Side-chain substitutions in a minibinder against a flagellar brake protein

The target was a flagellar brake protein from a Dehalococcoidia bacterium: MTLPEGYLKVGRPVNIVIAGESGTESYPSRVEDVLGDGNRLVLAYPMRNLVPVRLAAGNRVVVEIVGERGIYRLEAVVLGRNLGQVPVLVVEAAGEWVRHQRREFFRVPLGMMPAQAVLVRPGASGAQEPPQVAVNLLLRDISGGGLGLVADRPLKVGDQLELELGLNGTGAFSVRVEVVWVRRRPAERGAGRSQFPFEAGAKFVDIEPGRREAIIRFCLRKQLKQRRSPEE

The starting design was a helical minibinder of 74 residues: MKSDLSYKLLKAFQKDPELLLPQAEFIFEILKEEKEKLEKFLIESIKIAKKKLDEKKAEEIIKKVEEIYEKIKN

Co-folded model of the target and the binder:
């Protein structure tokens, strides 16, 4: 099958999925060039903590594109690499693009990532300026649809929070979320006095499609590590 | 596309023209079936070398780059 018009172009963010020693791993990348009518791709070289991932000619990878109409995967073979001033990996298609359903709500942990947010509650009459209150958060998890978090201040359903997300491989960007449920965390044995007693789930509001796609790409990369835990 | 690999390498060469020679074999090899892109890249690279390097060094680098091009073309 072919990709939707405009999906395969220079600058397109992608994931590179690689079989590693400890199982399958996924790395952020981007299309640097499209050659041979799309049969060959030049990709930004995949990095693990700023160290080039070990790849050689003949290795197999999967190139993954997240779009509005789905997640598209291409099996490919490495033809070569260049780790000079523009680090790149060159791959050749080993099949056709395969479309999968978009997994907007697949949730991955963030490990209680610290964040600062501005809380905005709808004001009363039009004469009142909306209050903007700083809230400290720990981000528990993320999906294409929203965030799970804990806060140091009470939250209410309908509250909006503005914060910056710095996800590995996406750069920092601003998001707005709306609280959709709240609860007070129970006092935990051994936890002492929690500094973050309020738990909430929040959905993204007014998020640009490109930013949502970046979040989904991040979640897809992370889902491979979740398989170590029995869960839900 | 203006921001493709060729564009990025040419931009890097404008800042440091001596990067041209170490990268030549790689870029000519991956572009060898893209004749228009390859020829344009070669022409622009030579222009940059002539503008940014002294005459003697530019001639040395261009000669070596053209030797690599002919080897890969054949």
């Amino acid at each position: 099958m072919t990709l939707p018009e405009g999906y395969l172009k220079v600058g397109r963010p992608v994931n590179i999925v690689i079989a590693g020693e400890s199982g399958t791993e996924s790395y952020p990348s981007r299309v640097e060039d499209v050659l041979g009518d799309g049969n060959r791709l030049v990709l930004a070289y995949p990095m693990r903590n700023l160290v080039p991932v070990r790849l050689a000619a003949g290795n197999r990878v999967v190139v993954e594109i997240v779009g509005e109409r789905g997640i598209y995967r291409l099996e490919a073979v490495v033809l070569g690499r260049n780790l000079g001033q523009v680090p790149v990996l060159v791959v050749e298609a080993a099949g056709e693009w395969v479309r999968h359903q978009r997994r907007e709500f697949f949730r991955v942990p963030l490990g209680m990532m610290p964040a600062q947010a501005v809380l905005v509650r709808p004001g009363a009459s039009g004469a009142q300026e909306p209050p903007q209150v700083a809230v400290n958060l720990l981000l528990r998890d993320i999906s294409g649809g929203g965030l799970g978090l804990v806060a140091d201040r009470p939250l209410k359903v309908g509250d909006q929070l503005e914060l910056e997300l710095g996800l590995n491989g996406t750069g920092a960007f601003s998001v707005r979320v709306e609280v959709v449920w709240v609860r007070r965390r129970p006092a935990e044995r051994g936890a002492g006095r929690s500094q973050f007693p309020f738990e909430a789930g929040a959905k993204f509001v007014d998020i640009e499609p490109g930013r949502r796609e970046a979040i989904i790409r991040f979640c897809l990369r992370k889902q491979l590590k979740q398989r170590r835990s029995p869960e839900e | 596309m203006k921001s493709d690999l060729s564009y990025k390498l040419l931009k890097a060469f404008q800042k440091d023209p001596e990067l041209l020679l170490p990268q030549a074999e790689f870029i000519f090899e991956i572009l060898k079936e893209e004749k228009e892109k390859l020829e344009k890249f070669l022409i622009e690279s030579i222009k940059i070398a002539k503008k940014k390097l002294d005459e003697k060094k530019a001639e040395e680098i261009i000669k070596k780059v053209e030797e690599i091009y002919e080897k890969i073309k054949n």

The site lay mostly on the target's strands. It offered hydrophobic side chains (V10, V34, L35, V42, V86, V88 and V90), acidic E32 and D33, basic R30, R40 and R81, the amides of N82 and Q85, and the backbone of G36. All structures and binding outcomes below were computed, and none was measured. Each mutant was built from and compared with the best design so far, called the parent sequence.

1. The first mutant combined S6M and E34Y. Binder S6 had only grazed target D33, while binder E34, in a loop, had rested on target L35 and hydrogen-bonded to the backbone of G36. According to the structural model, the pair greatly decreased binding. No reliable pose emerged. A bulky tyrosine may have been unable to reproduce the glutamate's hydrogen bond, although S6M could also have contributed.

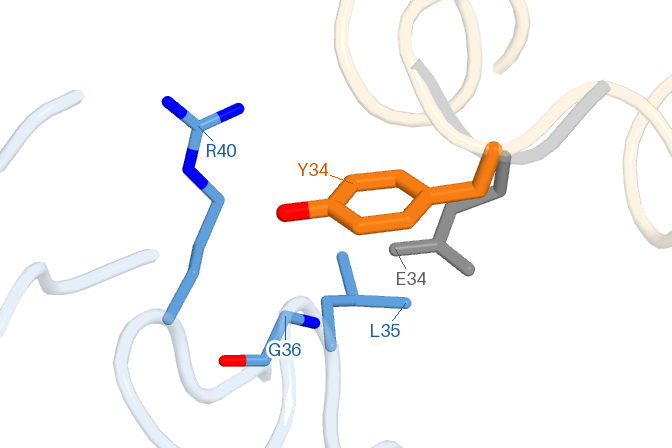
E34Y beside target L35, G36 and R40, with the old side chain gray, the new one orange and target residues blue. These views use one predicted model apiece and draw its polar contacts as dashes; the text counts only contacts that most of the models share.

2. Q23Y and F26W altered the second helix. Binder Q23 had hydrogen-bonded to target N82, and F26 had lain against target R81, N82, V88 and V90. This form was predicted to grip the target less tightly. Y23 now leaned on target Q85 and hydrogen-bonded to its backbone, while W26 kept only N82 and V88. Binder L5 gained contact with target V42, but binder E33 lost its salt bridge to target R40. The larger rings probably fitted this patch less well.

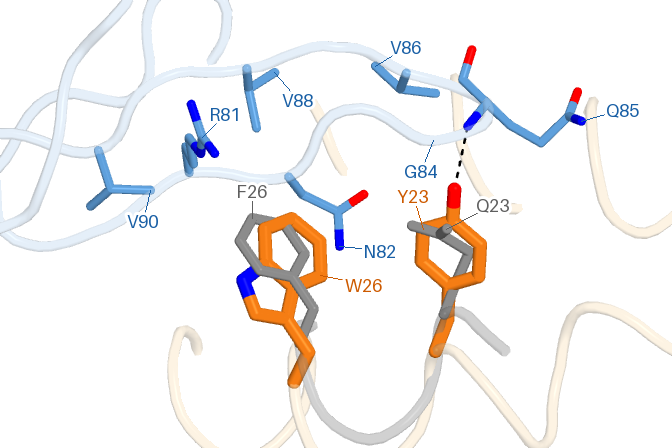
F26W and Q23Y with target R81, N82, G84, Q85, V86, V88 and V90.

3. L5V was paired with F26L, which replaced the ring lying on target V88 and V90. Binder L5 had touched target D33 and V86 and shared a backbone-to-backbone hydrogen bond with E32. Predicted binding was sharply down, and the binder could not be placed with confidence. Shrinking both side chains may have left too little hydrophobic surface buried.

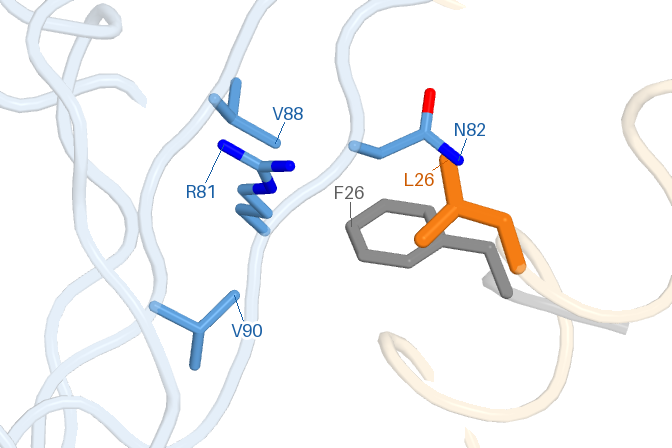
F26L, overlaid on the parent's pose, with target R81, N82, V88 and V90.

4. E33Y and E34L replaced neighboring binder glutamates, the first salt-bridged to target R40 and the second in contact with L35 and G36. With both applied, binding was presumably much reduced. The model settled on no clear arrangement. Neither new side chain carried a charge, so the loop probably lost its attraction to the arginine.

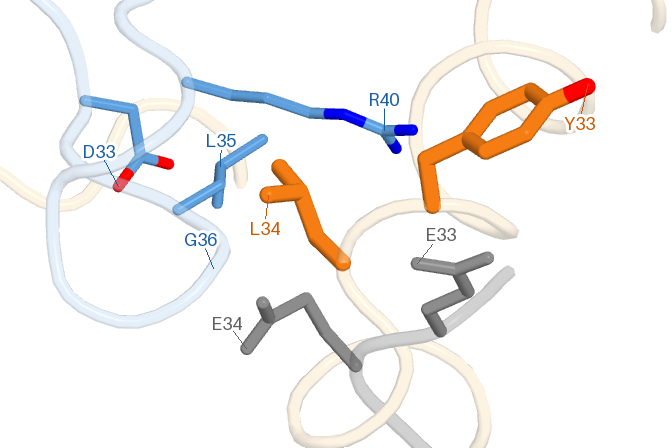
E33Y and E34L, overlaid on the parent's pose, with target D33, L35, G36 and R40.

5. L31M and E34H changed binder residues that had both rested against target L35. In the prediction, this mutant looked like a far worse binder than the parent sequence. Its position was too uncertain to assign contacts. Histidine, shorter and largely neutral, may have been a poor stand-in for glutamate near target G36, but its effect could not be separated from the methionine's.

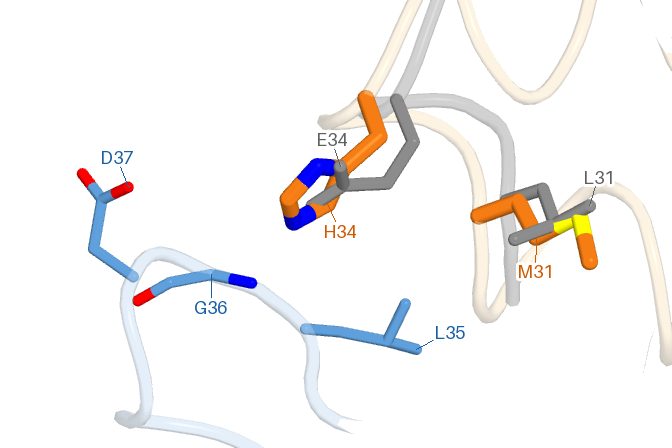
E34H and L31M with target L35, G36 and D37.

6. L5F and F26H replaced the binder's leucine beside target D33 and V86 and its phenylalanine on V88 and V90. The model indicated that they greatly decreased binding, and it gave no dependable pose. Phenylalanine might have crowded the backbone hydrogen bond at position 5, while histidine would have brought a polar ring to the valines.

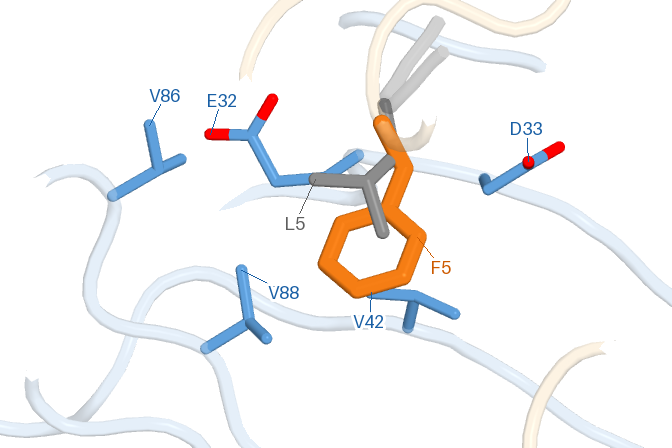
L5F with target E32, D33, V42, V86 and V88.

7. L19F came with K37L. Binder L19 had touched target Q85, and K37, in the third helix, had formed a salt bridge with target D33. This form was expected to hold the target far less tightly. No convincing complex was found. Leucine could not pair with aspartate, a plausible cost, though the added bulk at position 19 may also have mattered.

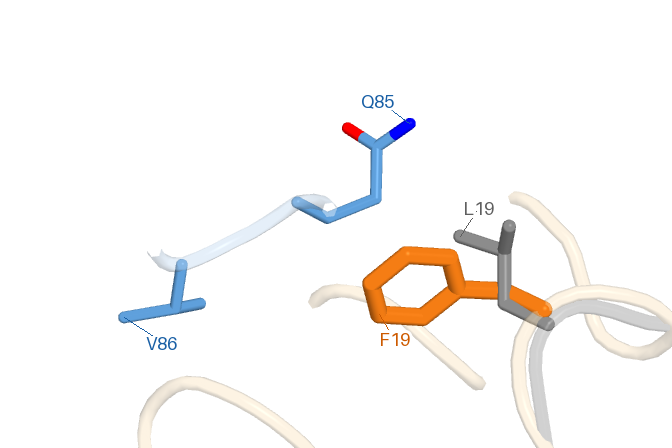
L19F, overlaid on the parent's pose, with target Q85 and V86.

8. M1Y and K8Y introduced tyrosines near the binder's amino terminus. M1 had made no lasting contact, whereas K8 had formed a salt bridge with target E32, touched V86 and sat near the like charge of R30. Computed binding was steeply down, with no well-defined pose. Any relief of repulsion from R30 was perhaps outweighed by losing the partner for E32.

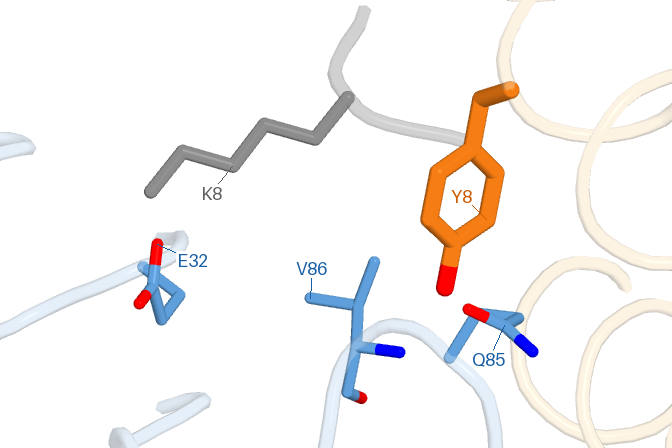
K8Y, overlaid on the parent's pose, with target E32, Q85 and V86.

9. M1A shortened the binder's unengaged first residue, and E34M replaced its glutamate at target L35 and G36. With these applied, binding was presumably greatly reduced. The binder's placement was unresolved. Methionine could in principle cover a leucine but is a poor hydrogen-bond acceptor. Since position 1 had no steady contact, this result suggested that the carboxylate of E34 mattered.

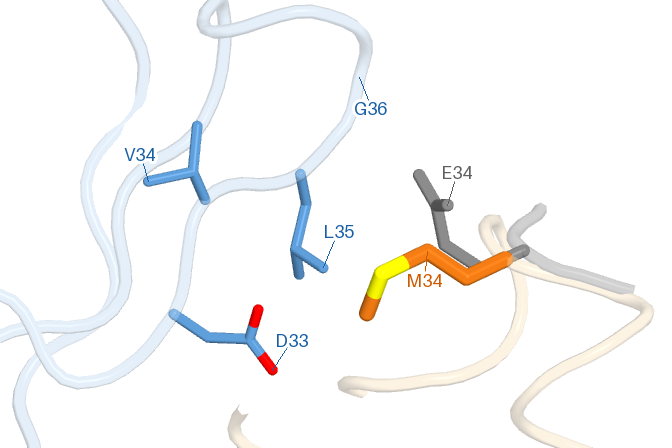
E34M, overlaid on the parent's pose, with target D33, V34, L35 and G36.

10. L5P was combined with I30A. The backbone of binder L5 had bonded to that of target E32, and binder I30 had lightly brushed target L35, V42 and V90. The modelled mutant looked much worse than the parent sequence and had no trustworthy pose. Proline lacks an amide hydrogen and restricts the backbone, so it may have disrupted that bond, while alanine may have left a cavity.

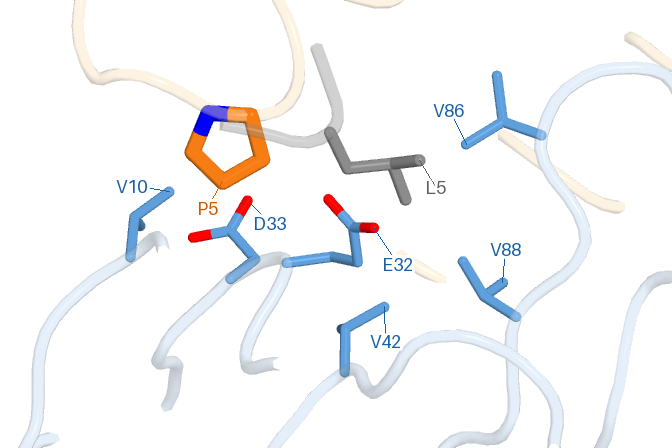
L5P, overlaid on the parent's pose, with target V10, E32, D33, V42, V86 and V88.

11. L5I and K37Y changed binder residues that had both met target D33, the leucine through packing and the lysine through a salt bridge. According to the model, binding decreased greatly, and no contacts could be read reliably. As in mutant 7, removal of the lysine's charge was a possible cause, again confounded by a second substitution.

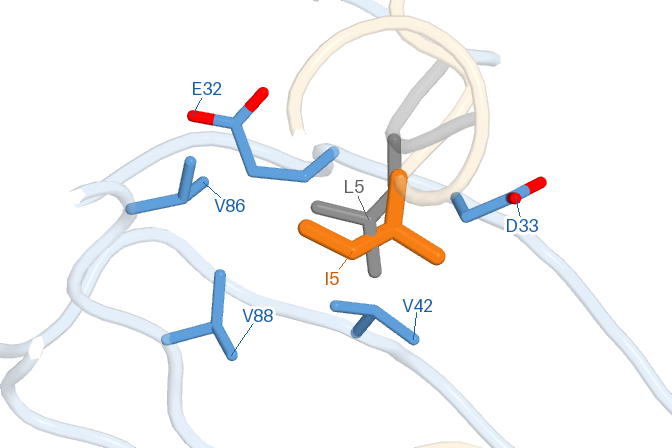
L5I with target E32, D33, V42, V86 and V88.

12. L20I and I27V altered a loop and the second helix of the binder, at positions with no steady target contact. This form was predicted to grip more tightly, and it became the parent sequence. The new residues likewise made no lasting contact, and the salt bridge from binder E33 to target R40 was lost. The contacts therefore did not explain the gain, which might have arisen within the binder's own fold.

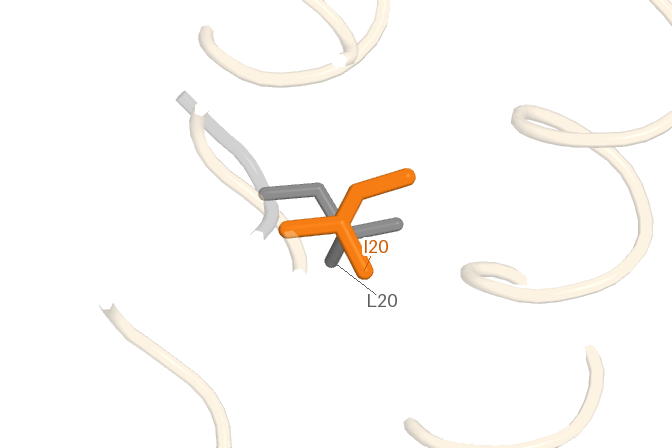
L20I, with no target residue near enough to be drawn.

13. L19F and L31I replaced the binder leucines that had touched target Q85 and L35, respectively. Predicted binding was far down from that of the new parent sequence, and no clear pose formed. L19F had now appeared in two poor mutants, but never alone, and isoleucine's branch near the backbone could equally have disturbed the fit against L35.

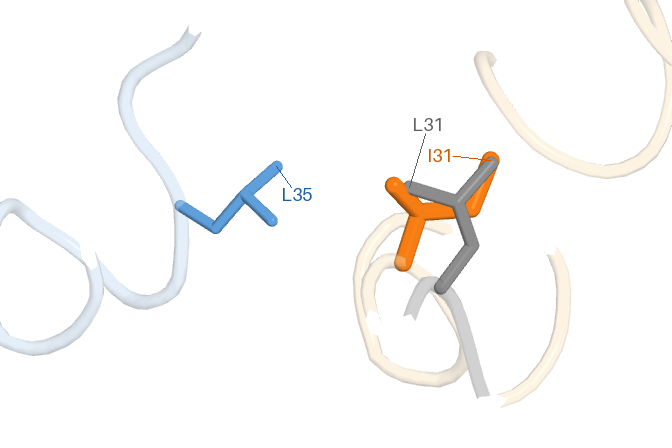
L31I with target L35.

14. L9M was paired with I30V. Binder L9 had lain on target V86, and binder I30 had skimmed target L35, R40, V42 and V90. With both applied, binding was presumably enhanced, and this mutant became the parent sequence. M9 kept the contact with V86, and V30 still brushed L35, V42 and V90. Binder L5 shifted from target V86 to V42 and V88 and gained a backbone hydrogen bond to D33. The first helix seemed to have seated better, though neither substitution could be credited alone.

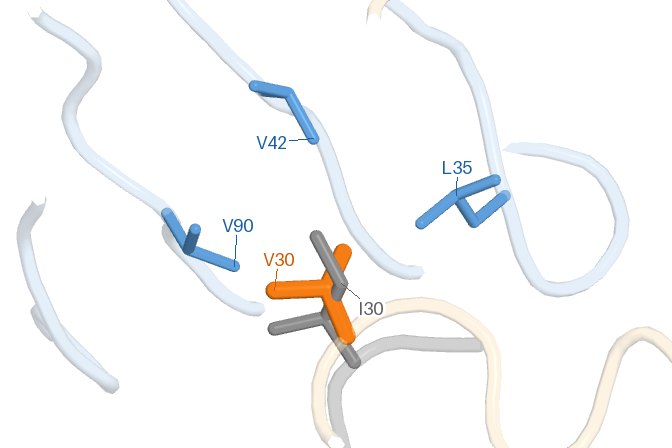
I30V with target L35, V42 and V90.

15. S3H accompanied F26L. Binder S3 had only glanced off target V10 and E32, while F26 had still covered target R81, N82, V88 and V90. The mutant looked far weaker than the parent sequence in the prediction and could not be positioned securely. Together with the tryptophan and histidine mutants, this suggested that the patch suited a flat, nonpolar ring of phenylalanine's size.

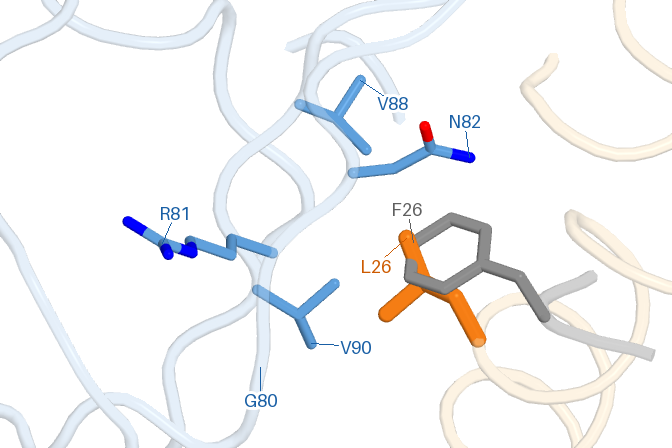
F26L with target G80, R81, N82, V88 and V90.

16. K8V was combined with the reversion M9L. Both binder residues had touched target V86, and K8 had also lain along target E32 and formed a salt bridge with it. The model showed a large decrease in binding and no credible pose. Because leucine at position 9 had supported a defined complex earlier, loss of the lysine was the likelier cause.

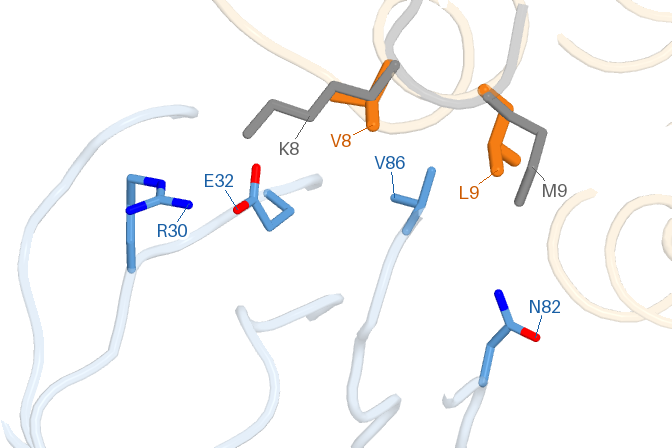
K8V and M9L, overlaid on the parent's pose, with target R30, E32, N82 and V86.

17. D4E and K8H replaced the binder's aspartate against the like-charged target D33 and its lysine paired with target E32. This form was computed to grip far less tightly. E4 touched target V10 and D33, with a backbone hydrogen bond to the latter, while H8 kept only V86. Binder S3 gained a hydrogen bond to D33, and binder V30 settled on V90. However, binder L5 lost its backbone bond to E32 and its contact with V88, and binder E33 lost its salt bridge to R40, which had reappeared in the parent sequence. The new contacts apparently could not make up for releasing E32.

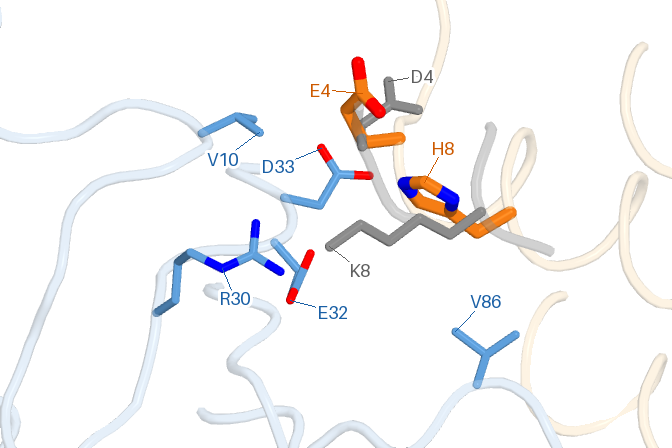
D4E and K8H with target V10, R30, E32, D33 and V86.

18. L5I and K8I replaced binder residues that had held target E32, through the backbone and a salt bridge, respectively. Predicted binding was markedly down. I5 preserved the leucine's backbone bonds and its packing against target D33, V42 and V88. I8 retained only V86, and binder E34 lost a salt bridge that it had made with target R40 in the parent sequence. The missing lysine again seemed the main cost, although isoleucines might also have destabilized the helix.

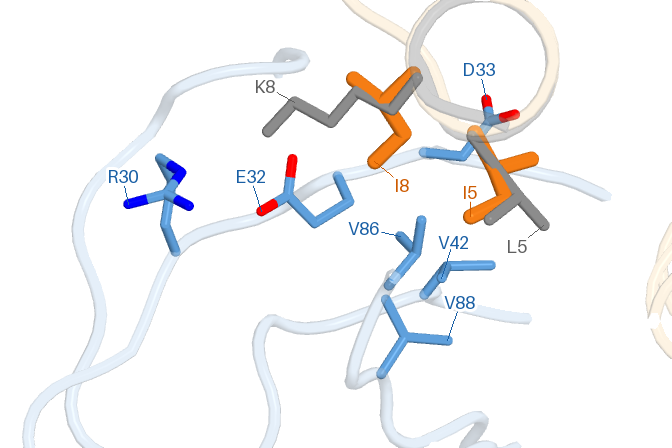
L5I and K8I with target R30, E32, D33, V42, V86 and V88.

The best design was mutant 14, carrying L9M, L20I, I27V and I30V. Its interface was modelled with confidence, and it was predicted to bind far better than the starting design.

Its sequence was: MKSDLSYKMLKAFQKDPELILPQAEFVFEVLKEEKEKLEKFLIESIKIAKKKLDEKKAEEIIKKVEEIYEKIKN

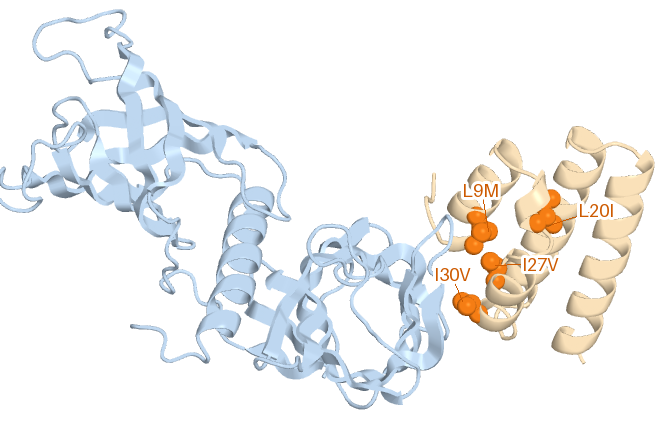
The final complex, with the target pale blue, the binder pale orange and side chains that differ from the start as orange spheres.

The predictions favored a binder that covered the target's hydrophobic residues and paired with the charges around them. The packing came from binder L5 on target V42 and V88, with its backbone bonded to E32 and D33, and from binder M9 on V86, F26 on V88 and V90, and L31 on L35. The preferred charges were lysines at binder positions 8 and 37, facing target E32 and D33, and glutamate at 34, facing G36 and R40. The salt bridge from binder E33 appeared more dispensable. Binder L19 and Q23 completed the interface at target Q85 and N82.

Because substitutions always came in pairs, these individual preferences remained inferences. The predictions disfavored mutants that removed the charge at 8, 34 or 37, replaced L5 or F26, or added aromatic bulk at the interface. They favored keeping those residues and making conservative aliphatic changes at supporting positions beside or away from the main contacts.